Target, a putative Se/S carrier protein-like domain-containing protein from Treponema (possibly one domain of it): MKEYLITFHTHYDSLVCMRAVNKTDNAKTGELTAKLVPVPRSVSSSCGTALKLIFKEGLAFDKDYFSQFDYDAFYYLSEDGKYVEV

Starting antibody Fv: VH: QVQLVQSGAEVKKPGASVKVSCRASGYISKSNPLSWVRQAPGQGLEWMGWIRRTYGEADYSQKLQGRVTMTTDTSTNTVYMELRTLQSDDTAVYYCARIPFLLPNLLLYSDNDVWGQGTTVTVSS VL: DVVMTQSPLSLPVTLGQPASISCRSSQSLVDNNGNYNLNWFQQGPGQSPRRLIYKTDTRASGVPDRFSGSGSGTDFTLKISRVEAEDVGVYYCMQQVQNRATFGGGTKVEIK

The site combined helical residues (Val21, Asp25, Asn26, Tyr65, Phe66) with Glu31, the Phe55–Asp62 stretch and Lys2. CDR-H3 lay across its hydrophobic part, while CDR-H1 hydrogen-bonded to Thr29 and Glu31. All structures and binding effects here were computed, not measured.

H: and L: mark the antibody's heavy and light chains, each numbered sequentially; unprefixed residues are the target's. Each candidate was built on and compared with the parent, the best design so far.

## Candidate 1

H:L106V/L108Y appeared in the model to impair binding severely. H:Leu106 had only grazed Asp25 and Asn26, but H:Leu108 had packed against Asn26, Phe55 and Phe61 and hydrogen-bonded to Asn26 through its backbone. The candidate had no reliable pose, so excess bulk at H:108 was only a plausible explanation.

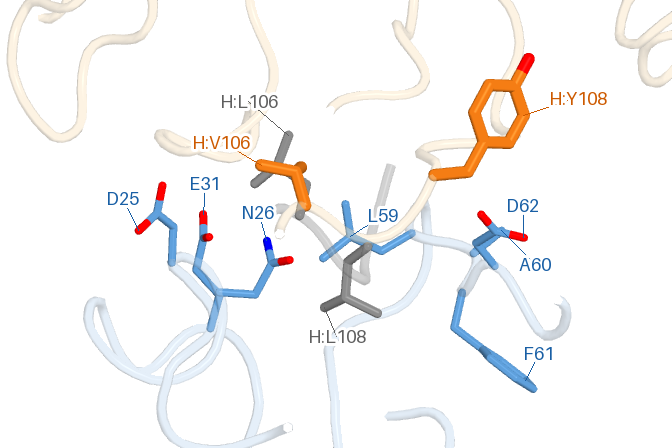
H:L106V/L108Y overlaid on the parent's pose near Asp25, Asn26 and Phe61, with old side chains gray, new ones orange and target residues blue. The close-ups each come from a single predicted structure, whose polar contacts are dashed; only those that persist from model to model count as bonds in the text.

## Candidate 2

The model said H:S31D/N32Y weakened the interface. H:Ser31 had hydrogen-bonded to Thr29 and Glu31. H:Asp31 bonded to Thr29 and Asn26 but put a negative charge beside Glu31, a likely source of repulsion. H:Tyr32 made no steady contact, where asparagine had brushed Leu59.

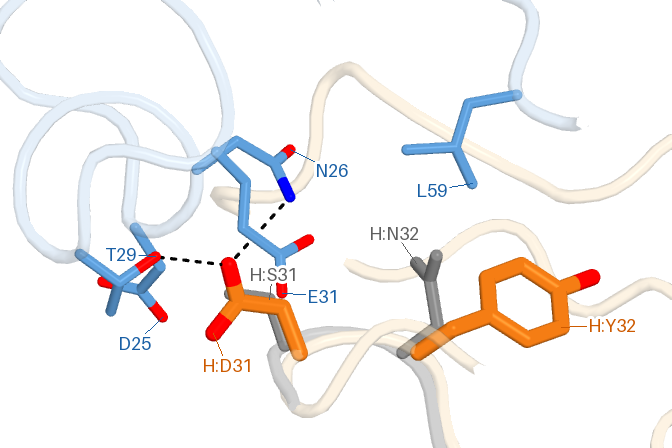
H:S31D/N32Y with Asn26, Thr29, Glu31 and Leu59.

## Candidate 3

Relative to the parent, H:S31N/L106M strengthened the predicted association. H:Asn31 kept both of serine's hydrogen-bond partners and added packing on Asp25, although H:Lys30 lost its backbone bond to Glu31. H:Met106 hardly reached Asn26. A neutral amide can donate hydrogen bonds to this acidic patch, making H:Asn31 the likelier contributor, though it was not tested alone. This candidate became the parent.

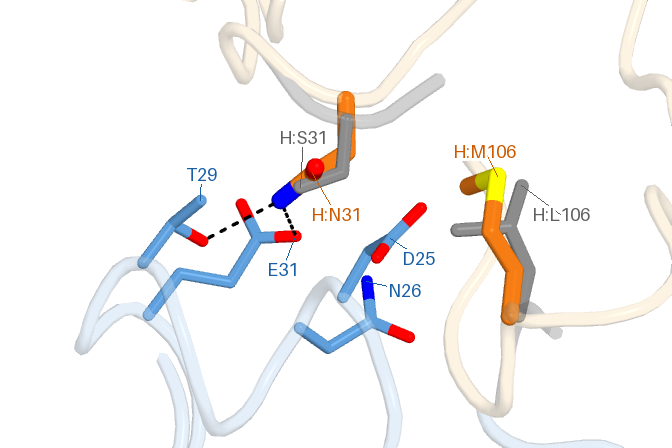
H:S31N/L106M with Asp25, Asn26, Thr29 and Glu31.

## Candidate 4

H:Y55D/L108S was predicted to impair binding greatly, and no dependable pose emerged. Serine could hardly replace H:Leu108's packing against Leu32, Phe55 and Phe61. Aspartate also added negative charge where H:Tyr55 had skimmed Asp25, so either edit could have hurt.

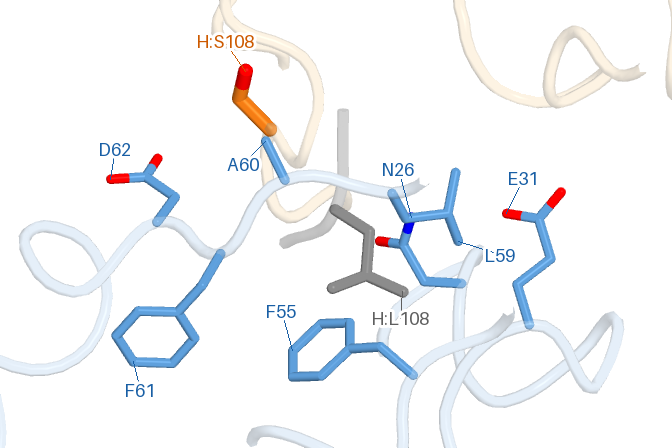
H:L108S with Asn26, Phe55 and Phe61.

## Candidate 5

According to the model, H:L108I with L:N35D weakened the interface. H:Ile108 kept leucine's contacts and added Leu59, but H:Asp111 lost its salt bridge with Lys2 and its hold on Gly58. Isoleucine branches next to the backbone and may have shifted the loop. Meanwhile, L:Asp35 turned a faint contact with Asp64 into a meeting of like charges.

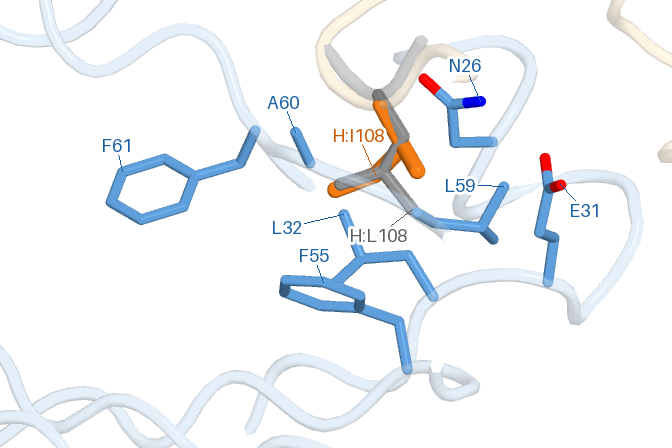
H:L108I with Asn26, Leu32, Phe55, Leu59 and Phe61.

## Candidate 6

Against the parent, H:Y27D/L107Q sharply weakened the computed association. H:Tyr27 had hydrogen-bonded to Glu31 and leaned on Lys56, and H:Leu107 had nestled against Val21, Phe61, Tyr65 and Phe66. The candidate could not be placed with confidence. An acid near Glu31 and a polar amide in a greasy patch were both plausible causes.

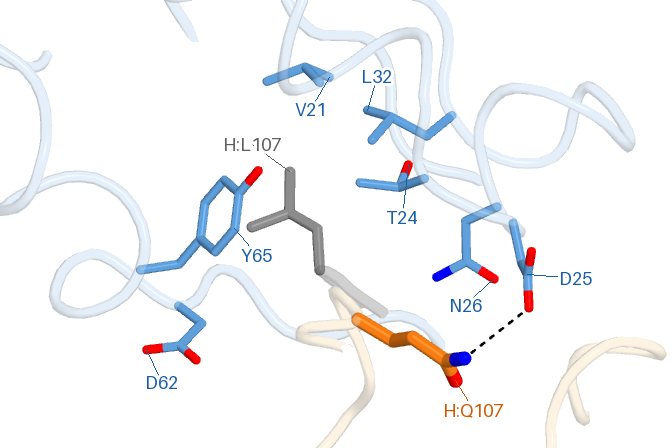
H:L107Q with Val21, Asn26, Leu32 and Tyr65.

## Candidate 7

H:L107V/S110W appeared to impair predicted binding badly, leaving no trustworthy pose. Valine is hydrophobic but may have been too short to span leucine's patch. Tryptophan could also have crowded Gly58 and Leu59, which H:Ser110 had only brushed.

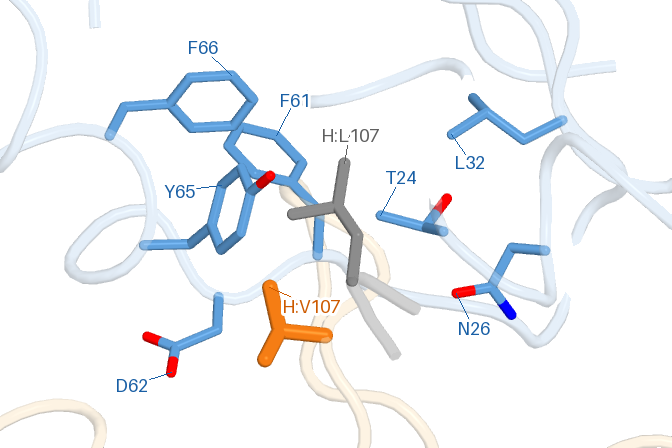
H:L107V overlaid on the parent's pose near Phe61, Tyr65 and Phe66.

## Candidate 8

The model said H:N105I/L108I weakened the interface considerably. H:Ile105 kept the backbone hydrogen bond with Asp25, and H:Ile108 traded Leu32 for Glu31, Leu59 and Ala60, with H:Leu107 picking up Leu32. As in candidate 5, H:Asp111 let go of Lys2 and Gly58. The extra packing may not have made up for that anchor.

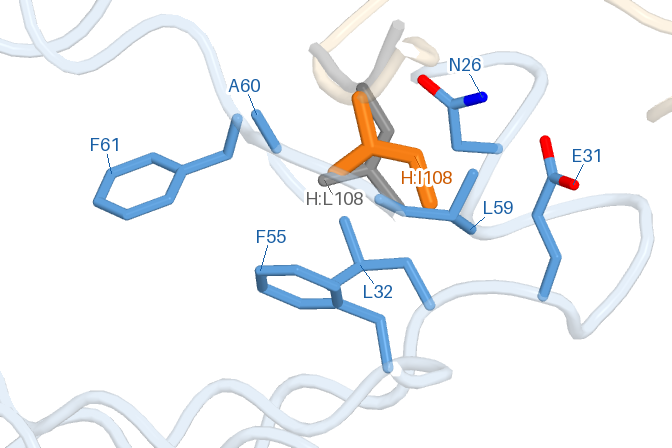
H:L108I with Glu31, Phe55, Leu59, Ala60 and Phe61.

## Candidate 9

Compared with the parent, H:L107N/Y109L greatly weakened the predicted association. No convincing pose was found. Asparagine put a polar group at the hydrophobic H:107 position, while leucine removed the H:Tyr109 ring that had lain along Ala60, Phe61 and Asp62. Both edits probably cost packing.

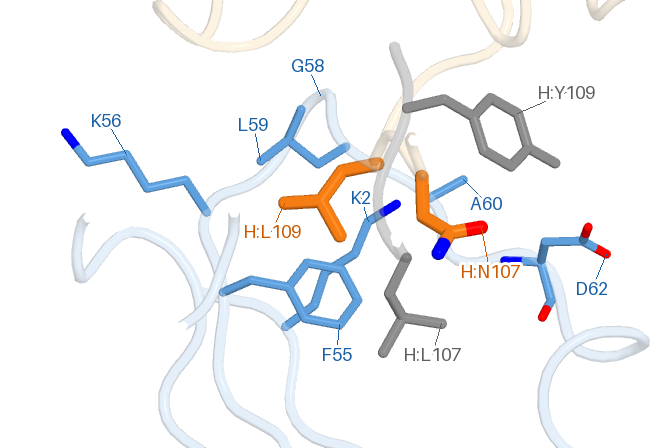
H:L107N/Y109L overlaid on the parent's pose near Phe55, Leu59, Ala60 and Asp62.

## Candidate 10

H:L102V/M106L appeared to improve binding in the model. H:Val102 gave up leucine's marginal contact with Asp62, and the restored H:Leu106 just grazed Asp25 and Asn26. L:Lys55 gained packing on Asp62, its salt-bridge partner. Perhaps the smaller valine made room, but these contacts explained little. This candidate became the parent, retaining H:Asn31.

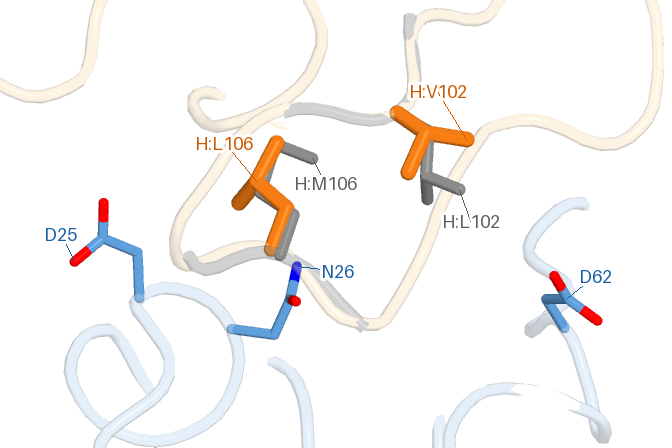
H:L102V/M106L with Asp25, Asn26 and Asp62.

## Candidate 11

The model indicated that H:Y55F/L108Y weakened the interface substantially. H:Phe55 stayed as peripheral as tyrosine had been. H:Tyr108, however, left leucine's place against Asn26, Phe55 and Leu59 and contacted Asp62 instead. H:Leu107 lost Val21 and gained Phe55, and H:Asp111 lost its bonds to Lys2 and Gly58. This suggested that the loop had slipped to accommodate the ring.

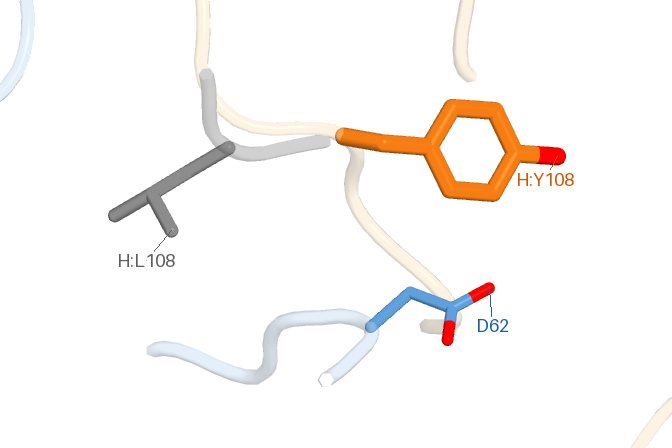
H:L108Y beside Asp62, with the parent overlaid on the new pose.

## Candidate 12

Relative to the parent, H:S29G/L108I markedly weakened the modelled association. Glycine removed H:Ser29's hydrogen bond to Glu31, and L:Lys55 lost its packing on Asp62. H:Ile108 kept leucine's contacts and added Leu32 and Phe61. H:Asp111 held on this time, so its release could not explain every result with isoleucine.

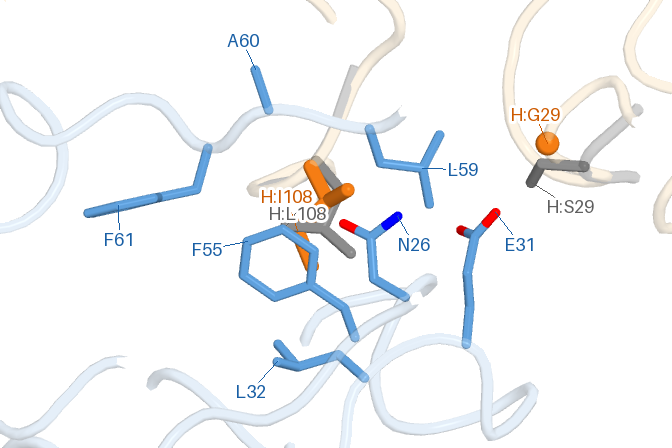
H:S29G/L108I with Glu31, Leu32, Phe55 and Phe61.

## Candidate 13

H:L106P/L108S was predicted to impair binding severely, and its pose was uncertain. Serine again removed the side chain that had packed on Phe55 and Leu59. H:Leu106 had made little contact, but proline restricts the backbone and could have distorted the loop just before H:Leu107.

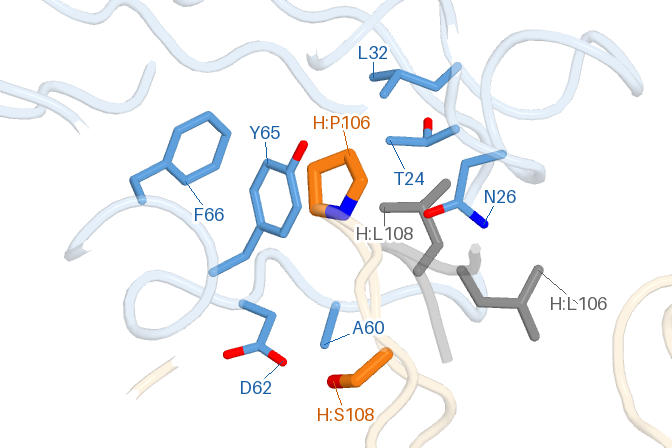
H:L106P/L108S with Asn26, Leu32, Tyr65 and Phe66.

## Candidate 14

The model said H:Y109I/D111S weakened the interface greatly. H:Ile109 kept the backbone bond with Ala60 but lost tyrosine's packing on Ala60, Phe61 and Asp62. H:Ser111 still hydrogen-bonded to Gly58 but could not form the Lys2 salt bridge. L:Asn35 and L:Lys55 gained bonds to Asp64 while losing some contact with Asp62. Preserving the backbone bonds was apparently not enough.

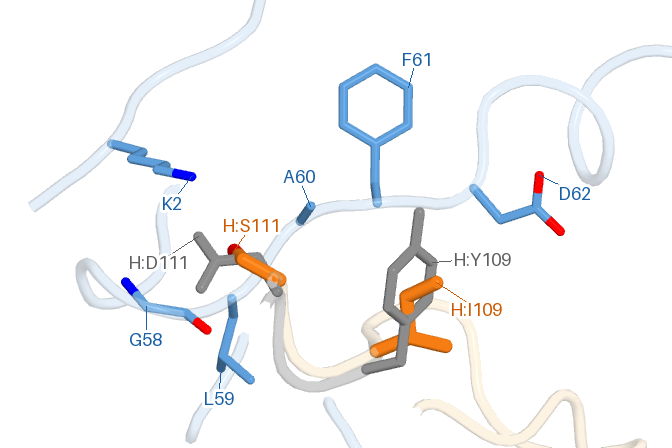
H:Y109I/D111S with Lys2, Gly58, Ala60, Phe61 and Asp62.

## Candidate 15

Against the parent, H:L108F with L:K55N strongly weakened the predicted association. H:Phe108 added contacts with Leu32, Ala60 and Phe61, but H:Leu107 lost Phe61 and H:Tyr109 lost its packing on Ala60 and Phe61, as though the ring had displaced its neighbours. L:Asn55 made no steady contact, forfeiting the Asp62 salt bridge.

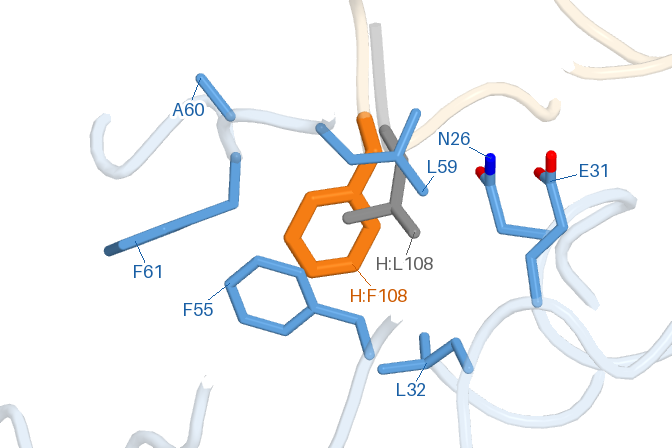
H:L108F with Leu32, Phe55, Ala60 and Phe61.

## The resulting design

Candidate 10 was the best overall, with a confidently modelled interface and better predicted binding than the start. Its net edits were H:S31N/L102V.

Final sequence: VH: QVQLVQSGAEVKKPGASVKVSCRASGYISKNNPLSWVRQAPGQGLEWMGWIRRTYGEADYSQKLQGRVTMTTDTSTNTVYMELRTLQSDDTAVYYCARIPFVLPNLLLYSDNDVWGQGTTVTVSS VL: DVVMTQSPLSLPVTLGQPASISCRSSQSLVDNNGNYNLNWFQQGPGQSPRRLIYKTDTRASGVPDRFSGSGSGTDFTLKISRVEAEDVGVYYCMQQVQNRATFGGGTKVEIK

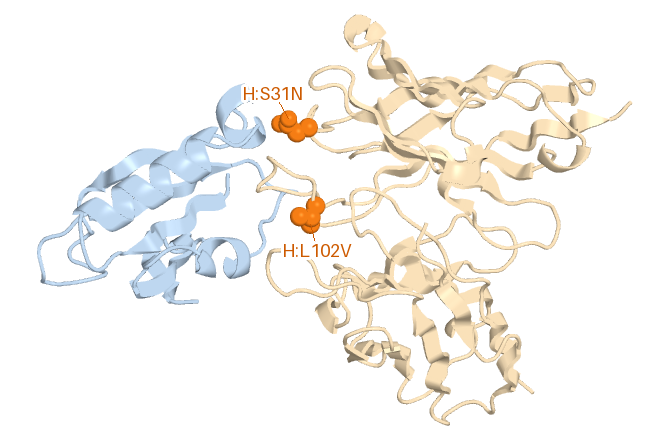
The final complex, with the target pale blue, the binder pale orange and side chains that differ from the start as orange spheres.

## What this target wants

Since edits always came in pairs, these preferences are inferences. The predictions favored a hydrophobic CDR-H3 core: H:Leu107 against Val21, Phe61, Tyr65 and Phe66, H:Leu108 against Phe55 and Leu59, and the H:Tyr109 ring along Ala60–Asp62. Every candidate that changed one of these fared worse, even when the replacement touched more target residues.

Around that core, they favored opposite charges: H:Asp111 for Lys2, L:Lys55 for Asp62, and the untested H:Arg52 for Asp25. Near Thr29 and Glu31, they favored neutral hydrogen-bond donors, namely H:Tyr27, H:Ser29 and H:Asn31. The lightly engaged H:102 and H:106 positions offered some room for conservative edits.

The predictions argued against new acids near Asp25, Glu31 or Asp64, against polar, shorter, beta-branched or aromatic replacements for the two core leucines, and against giving up a salt bridge for extra packing.